The nanobody covered a largely helical surface of a mycobacterial protein from the carboxymuconolactone decarboxylase family, where nonpolar patches lie among basic side chains and proline-rich loop segments. All structures were modeled, so every effect on binding is a prediction, not a measurement.

Target sequence: MARTPLGTISEYTRHGDNPTPPNLALSIGHPTALADANLALFGCLARGDVSARFRKLATLSVAAVLRNGYEWGHHAPTAAGVGISKKCVDAIRNGERGVLDDSDQLIVDYAAAVERQDVSDDLWRRISAELTVPQQVQLTTLSALYGFYSRIQVALQVDQDLGYDSEF

Starting nanobody: EVQLVESGGGLVQPGGSLRLSCAASGFTVYDAEMSWVRQAPGKGLEWVSYIEPNDDTTNYADSVKGRFTISRDNSKNTLYLQMNSLRAEDTASYYCARGFDFPLGFDVWGQGTLVTVSS

Co-folded model of the target and the binder:
């Protein structure tokens, strides 16, 4: 059960009939400006240079490292939206190697290493060979951001949103 | 100001078709990640379809694959969802949204348009 009452976020009330804001966004809406700032940061990354596919891989990877049911419940069902198969989602969940192609596995490994604070020089060399400097910074920031959100979700016991599975 | 406005919802019989439109202003649809998301009465949000920026690559939820088609007309700055072979379980409010990736991945939403599939 959530430790703090839901707050507010400006973006979702701007247009009237918008769908219900996610509980994570509402939970950090104390004050509204805090929720707004987090949405703006995520929006910057979403409109940045890292593809939706790579962002989803990073998110799933961090959620799997942390065994985070809130994030998994949101992100696993939408993996198909960027062409990530159920088999690949299961492989990320279970830490199974040899299922993802080399490019996808590199992203998954990198995001996990960011969360674990264990990015080796070899892993960095491989990432930096595939990504531009803006992409390197954005992917790293996004991976760290999901660790940030996970700590908030756990500490405040943020409830899962209606219609989403809460089990990792 | 960035705005999305959906239209085209209504009542349709099972097996019928509808085309939803989403007029965008304040940004270029072709340059953005664009999605359709739906919410059935009393249920949570369900992502339906996604189209990549600067590319015609599309993806669909399994529940609609083969029946729904996302597209855009760049001259009109408008996103579309063609819905064919409609079923009762497709009844929902349909939202056009900029972005991808719940729960924080959509930064602009339309007001929604209701689709009711009923005899």
């Amino acid at each position: 059960m959530a430790r703090t009452p839901l707050g507010t976020i400006s973006e979702y009330t701007r247009h009237g009939d918008n769908p219900t804001p996610p509980n994570l966004a509402l939970s950090i809406g104390h004050p509204t400006a805090l929720a707004d700032a987090n949405l703006a940061l995520f929006g910057c990354l979403a409109r940045g240079d890292v593809s939706a596919r790579f962002r989803k891989l990073a998110t799933l990877s961090v959620a799997a490292v942390l065994r985070n049911g809130y994030e998994w419940g949101h992100h696993a069902p939408t993996a198909a939206g960027v062409g990530i198969s159920k088999k690949c989602v299961d492989a990320i969940r279970n830490g199974e190697r040899g299922v993802l192609d080399d490019s996808d596995q590199l992203i998954v490994d990198y995001a996990a290493a960011v969360e674990r604070q264990d990015v080796s020089d070899d892993l960095w060399r491989r990432i930096s060979a595939e990504l531009t400097v803006p992409q390197q910074v954005q992917l790293t920031t996004l991976s760290a951001l999901y660790g940030f959100y996970s700590r908030i979700q756990v500490a405040l016991q943020v409830d899962q949103d209606l219609g989403y599975d809460s089990e990792f | 100001e960035v705005q999305l406005v959906e239209s085209g919802g209504g009542l349709v019989q099972p097996g019928g078709s509808l085309r939803l439109s989403c007029a965008a202003s304040g940004f270029t649809v072709y340059d953005a990640e664009m999605s359709w998301v739906r919410q059935a009465p009393g249920k949570g949000l369900e992502w339906v379809s996604y189209i990549e920026p600067n590319d015609d690559t599309t993806n669909y939820a399994d529940s609609v694959k083969g029946r729904f088609t996302i597209s855009r007309d760049n001259s009109k700055n408008t996103l579309y969802l063609q819905m064919n072979s409609l079923r009762a379980e497709d009844t929902a409010s349909y939202y056009c949204a900029r972005g991808f990736d719940f729960p924080l991945g959509f930064d602009v939403w339309g007001q929604g348009t209701l689709v009711t599939v009923s005899s």

Numbering is sequential along each chain, and every mutation is in the binder.

## Step 1: Two CDR3 aspartates

Asp101Asn + Asp107Thr removed two charges. Asp101 had formed a salt bridge with target Lys56 and a hydrogen bond with His75, while Asp107 paired with target Arg47. The pair was predicted to compromise binding. Asn101 only grazed its former partners, and Thr107 rested on target Leu39. Losing the salt bridges probably hurt, though the cost cannot be divided between them.

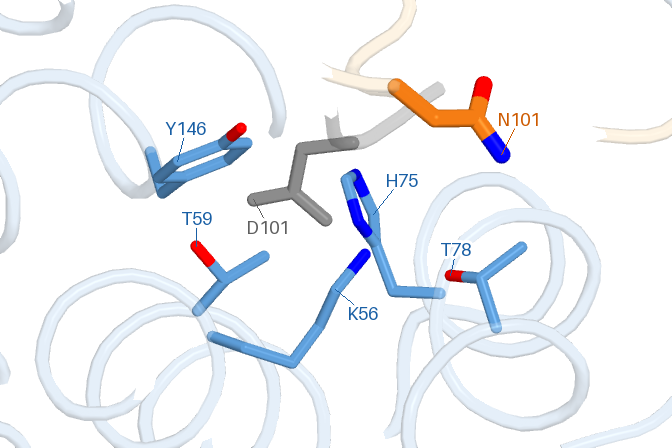
Asp101Asn near target Lys56 and His75, with the old side chain gray, the new one orange and target residues blue. Here and below, any dashes link polar atoms that lie close in one sampled model; only those that persist from model to model count as bonds in the text.

## Step 2: CDR2 positions 53 and 58

Pro53Arg + Thr58Ala changed two residues without steady target contacts. The variant was modeled as about as good a binder as the running best and was not kept. Arg53 lay against target Arg47 and hydrogen-bonded to the backbone of Arg47 and Gly48, while Ala58 made no lasting contact. Repulsion from nearby target Arg55 may have offset the new bonds.

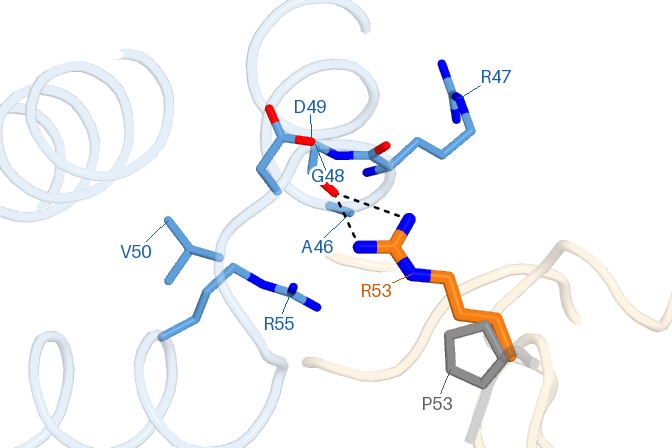
Pro53Arg beside target Arg47, Gly48 and Arg55.

## Step 3: Two CDR3 phenylalanines

Phe100Asn + Phe102Arg replaced rings that sat against the target's Lys56, Thr78, Gly81 and Val82, and its His74 and Thr78, respectively. Relative to the running best, the predicted interaction became far weaker. No reliable binding arrangement emerged, plausibly because polar side chains could not replace so much aromatic packing.

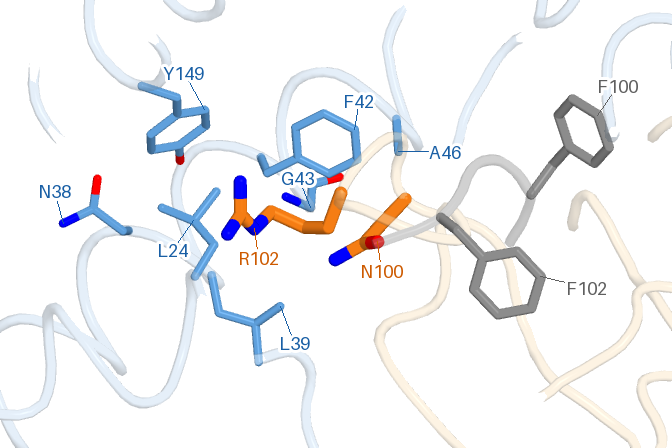
Phe100Asn + Phe102Arg laid onto the earlier pose, with target Leu24, Leu39 and Phe42.

## Step 4: Tyrosines at 33 and 101

Glu33Tyr + Asp101Tyr replaced CDR1's salt-bridge partner for target Arg55 and CDR3's for target Lys56. In the model, this severely compromised binding. The nanobody's placement became uncertain, suggesting that bulky neutral rings were poor substitutes for acids facing these basic residues.

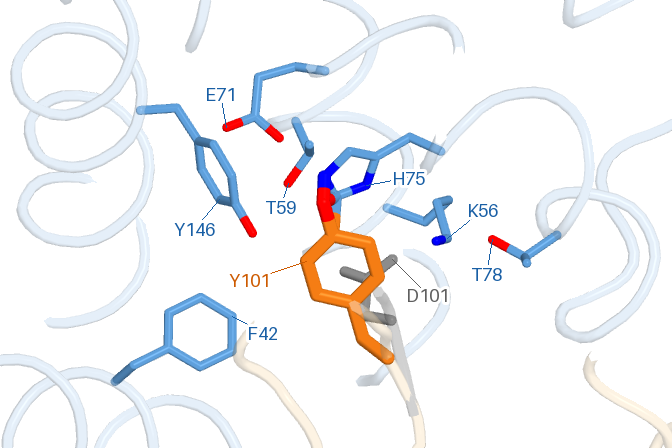
Asp101Tyr near target Lys56, His75 and Thr78.

## Step 5: CDR3 position 104

Leu104Thr altered a residue nestled among target Leu24, Ala25, Phe42 and Tyr149. The variant was a worse predicted binder than the running best. Thr104 retained only Phe42, and binder Asp101 stopped packing against target His75. Threonine was probably too short and polar for this hydrophobic pocket.

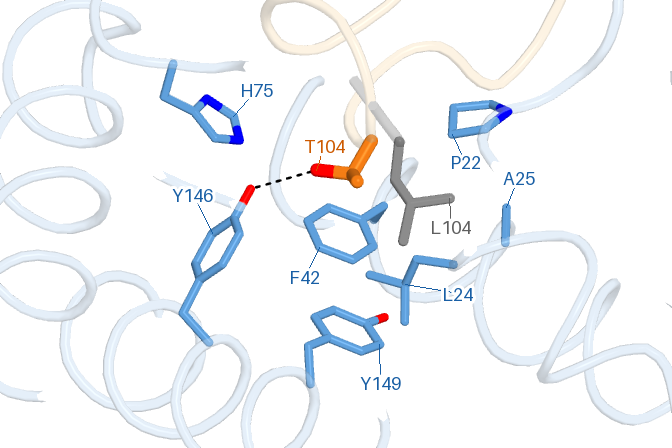
Leu104Thr among target Leu24, Ala25, Phe42 and Tyr149.

## Step 6: CDR3 positions 102 and 106

Phe102Tyr + Phe106Met changed one ring that touched target His74 and Thr78 and bonded through its backbone to His75, and another that skimmed target Tyr12 and Leu39. The computed interaction grew stronger, making this the running best. Tyr102 lay against target Pro22, His74 and Tyr164, while Met106 remained peripheral. Binder Asp101 left target Lys56 and His75 for Phe42, and binder Gln111 reached target His15. The rearranged packing may explain the gain, but neither mutation was tested alone.

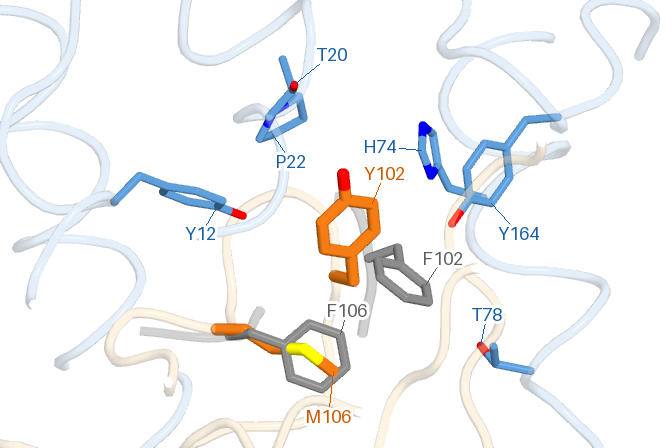
Phe102Tyr + Phe106Met with target Tyr12, Pro22, His74 and Tyr164.

## Step 7: CDR2 position 59

Asn59Gly removed a side chain that touched target Gly81 and hydrogen-bonded to its backbone. This was predicted to boost binding and was carried forward. Gly59 hardly met the target, but binder Tyr50 regained an earlier contact with target Val82. The extra room may have let CDR2 settle better.

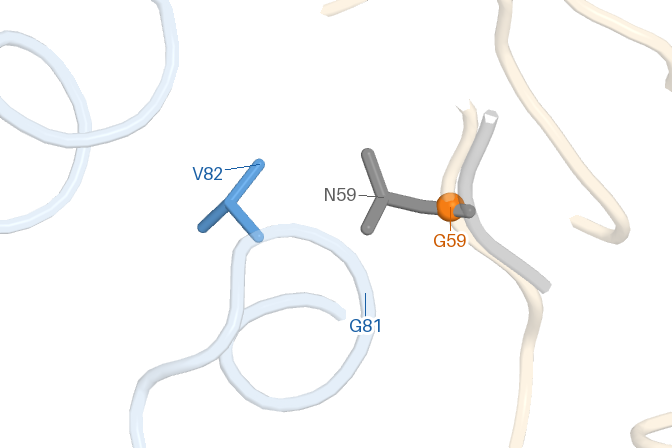
Asn59Gly opposite target Gly81 and Val82.

## Step 8: CDR3 position 103

Pro103His replaced a proline resting on target Pro22 and His74. The variant was modeled as a far worse binder than the running best. His103 instead touched target Leu24 and hydrogen-bonded to Glu71, while binder Asp101 returned to target Lys56. Those gains apparently could not replace proline's snug fit or its restraint on the loop.

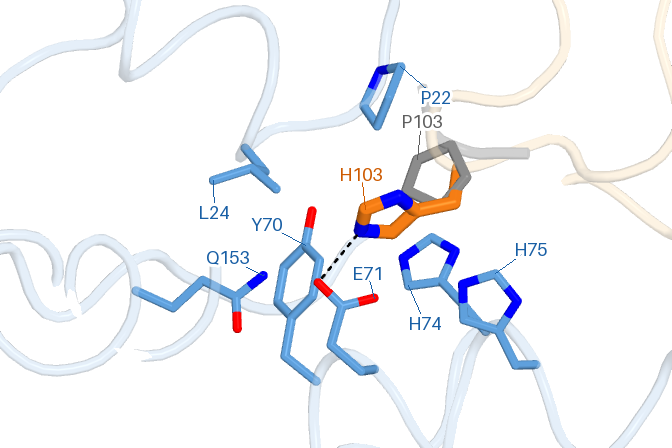
Pro103His among target Pro22, Leu24, Glu71 and His74.

## Step 9: Charges at 33 and 98

Glu33Val + Arg98Asp changed the acid paired with target Arg55 and a CDR3 arginine close to the like-charged target Arg47. The predicted interaction became much weaker, with no dependable pose. Although an acid near Arg47 looks attractive, any benefit may have been overwhelmed by losing the Glu33 salt bridge.

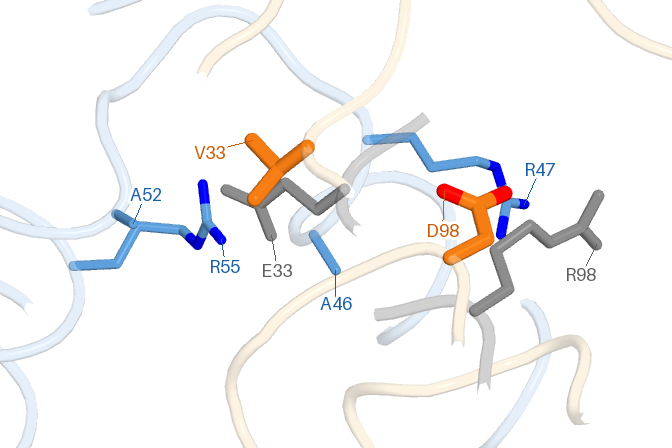
Glu33Val + Arg98Asp near target Arg47 and Arg55.

## Step 10: CDR3 positions 101 and 105

Asp101Glu + Gly105Ser lengthened an acid that by then touched target Phe42 and paired with Arg55, and enlarged a glycine that brushed target Phe42 and Ala46. The model indicated badly compromised binding. Glu101 lost both partners and only grazed target Lys56 and His75, while Ser105 gained nothing. The longer acid may have fitted poorly, or the loop may have needed glycine's flexibility.

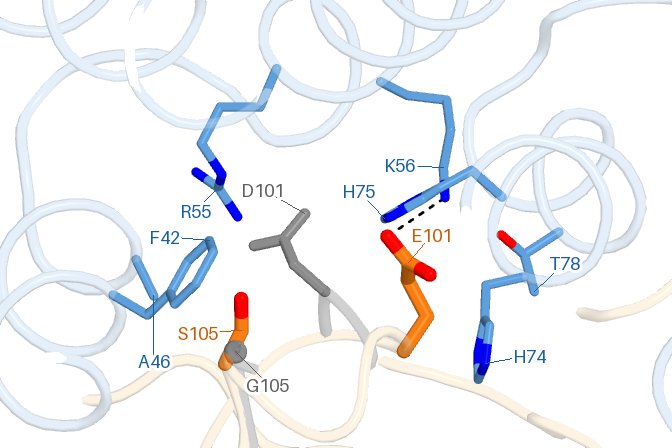
Asp101Glu + Gly105Ser with target Phe42, Ala46, Arg55, Lys56 and His75.

## Step 11: CDR3 position 98

Arg98Gln neutralized the positive charge next to target Arg47. The variant was expected to bind worse than the running best. Gln98 hydrogen-bonded to Arg47, an apparently friendlier pairing, so the contacts did not explain the loss. Arg98 may have helped support CDR3.

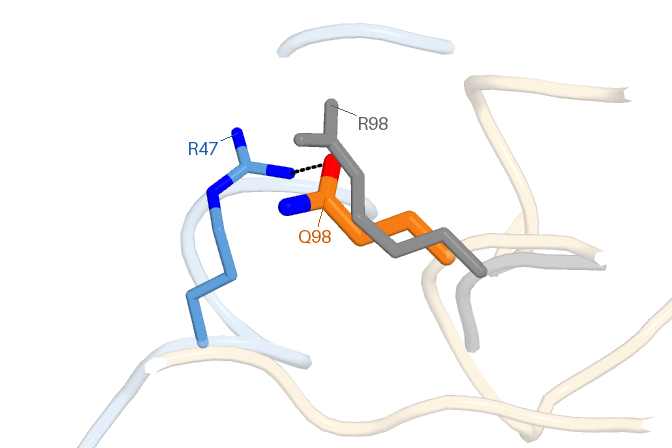
Arg98Gln beside target Arg47.

## Step 12: CDR2 positions 53 and 55

Pro53Arg + Asp55Ser changed two residues that had no lasting hold on the target. The modeled interaction strengthened, and the variant became the running best. Arg53 made the same contacts with target Arg47 and Gly48 as in step 2, but now also formed a salt bridge with target Asp49. Ser55 had no steady partner. The bridge plausibly helped, though both the accompanying mutation and the background differed from step 2.

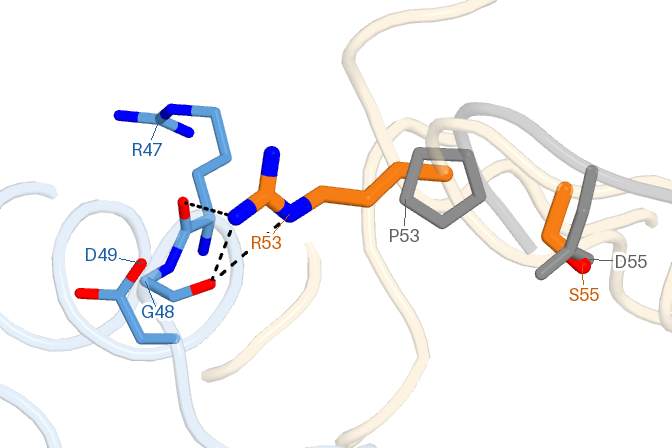
Pro53Arg + Asp55Ser near target Arg47, Gly48 and Asp49.

## Step 13: Positions 53 and 105

Arg53Lys + Gly105Ser altered the arginine holding the target's Arg47, Gly48 and Asp49, and the glycine near target Phe42 and Ala46. This was predicted to compromise binding heavily. Lys53 kept the backbone hydrogen bonds but lost the packing and salt bridge, and binder Phe100 left target Thr78. Lysine lacks arginine's broad, flat tip, but Ser105 could equally have been responsible.

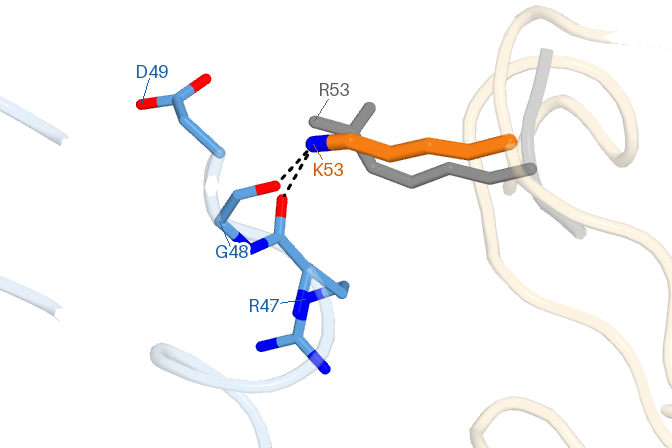
Arg53Lys beside target Arg47, Gly48 and Asp49.

## Step 14: CDR1 position 33

Glu33Arg reversed the charge that paired with target Arg55. The variant was a far worse computed binder than the running best. No convincing pose remained, probably because attraction had turned into repulsion. This single mutation supported the idea that losing Glu33 also contributed in steps 4 and 9.

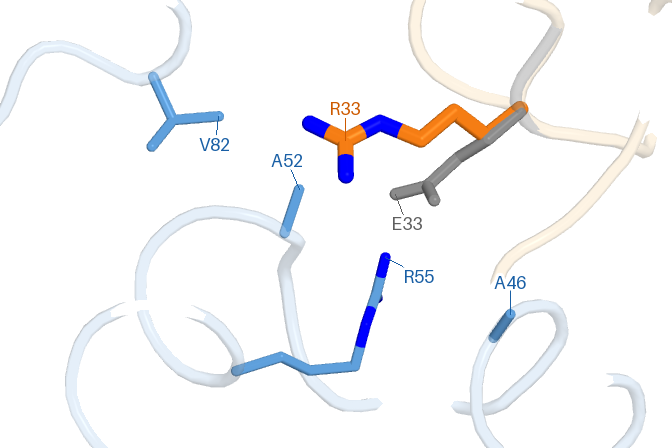
Glu33Arg laid onto the earlier pose, near target Ala52 and Arg55.

## Step 15: Proline at 104

Leu104Pro replaced the leucine seated among target Leu24, Ala25, Phe42 and Tyr149. The predicted interaction was far weaker than that of the running best. The nanobody shifted, Pro104 met target Tyr12, Pro22 and Phe42, and binder Tyr95 lost target Asn18. Like threonine, proline probably lacked the reach to fill the pocket, and it may also have bent the loop.

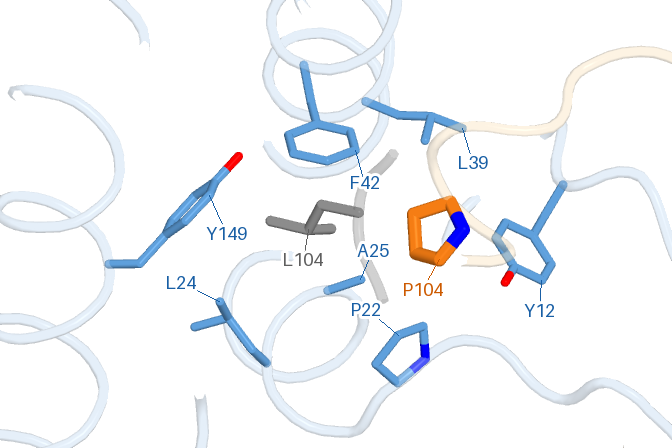
Leu104Pro with target Tyr12, Pro22, Leu24, Phe42 and Tyr149.

## Step 16: Tryptophan at 101, serine at 105

Asp101Trp + Gly105Ser changed the acid contacting target Phe42 and Arg55, and the glycine skirting target Phe42 and Ala46. Modeled binding fell sharply. Trp101 lay against target Thr78 and Tyr164, binder Tyr102 moved off target Pro22, and binder Arg53 lost its salt bridge. Tryptophan's bulk may have displaced its neighbors, although Ser105 again confounded the result.

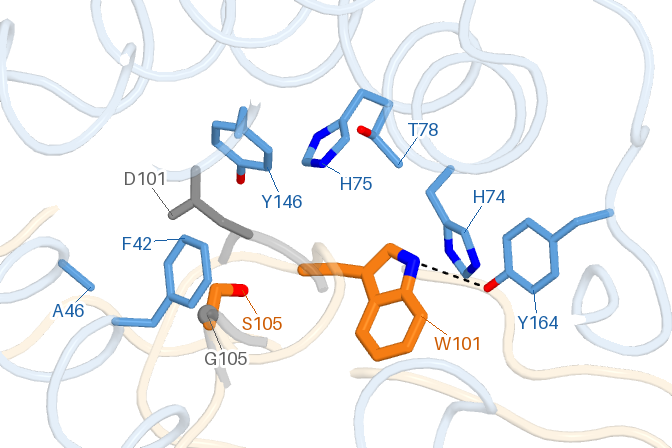
Asp101Trp + Gly105Ser with target Phe42, Ala46, Thr78 and Tyr164.

## The final design

The best design came from step 12 and carried Pro53Arg + Asp55Ser + Asn59Gly + Phe102Tyr + Phe106Met. It was predicted to bind far better than the starting nanobody, with a confidently modeled interface.

Final nanobody: EVQLVESGGGLVQPGGSLRLSCAASGFTVYDAEMSWVRQAPGKGLEWVSYIERNSDTTGYADSVKGRFTISRDNSKNTLYLQMNSLRAEDTASYYCARGFDYPLGMDVWGQGTLVTVSS

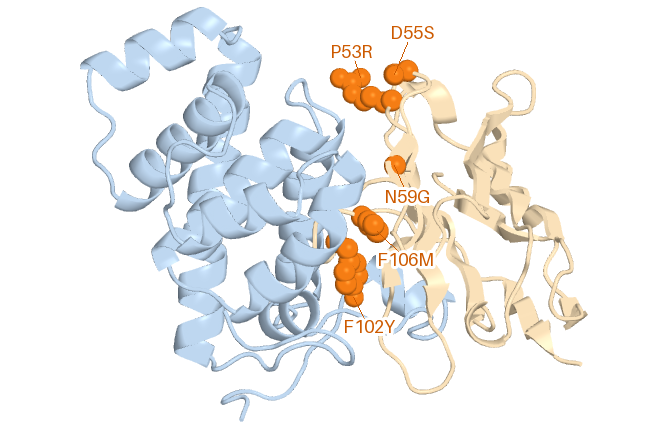
The final complex, with the target pale blue, the binder pale orange and side chains that differ from the start as orange spheres.

## What this target wants

The predictions favored acids facing the target's basic residues: binder Glu33 and Asp101 at target Arg55, and binder Asp107 at target Arg47. Of these, only Glu33 was changed alone. They also favored a shaped hydrophobic CDR3, with aromatics at 100 and 102, proline at 103, and leucine at 104 filling the pocket around target Leu24, Phe42 and Tyr149.

In CDR2, the preferred design had glycine at 59 and an arginine at 53 that reached target Asp49. Framework residues Leu45, Trp47, Tyr95 and Trp109 also touched the target, but were never varied.

The models argued against a positive charge at binder position 33, histidine at 103, shorter side chains at 104, and neutralizing Arg98 merely because it neighbors another arginine. Every variant that replaced Asp101 or introduced Ser105 also lost predicted binding, always alongside another mutation, so aspartate at 101 and glycine at 105 remained the safer choices.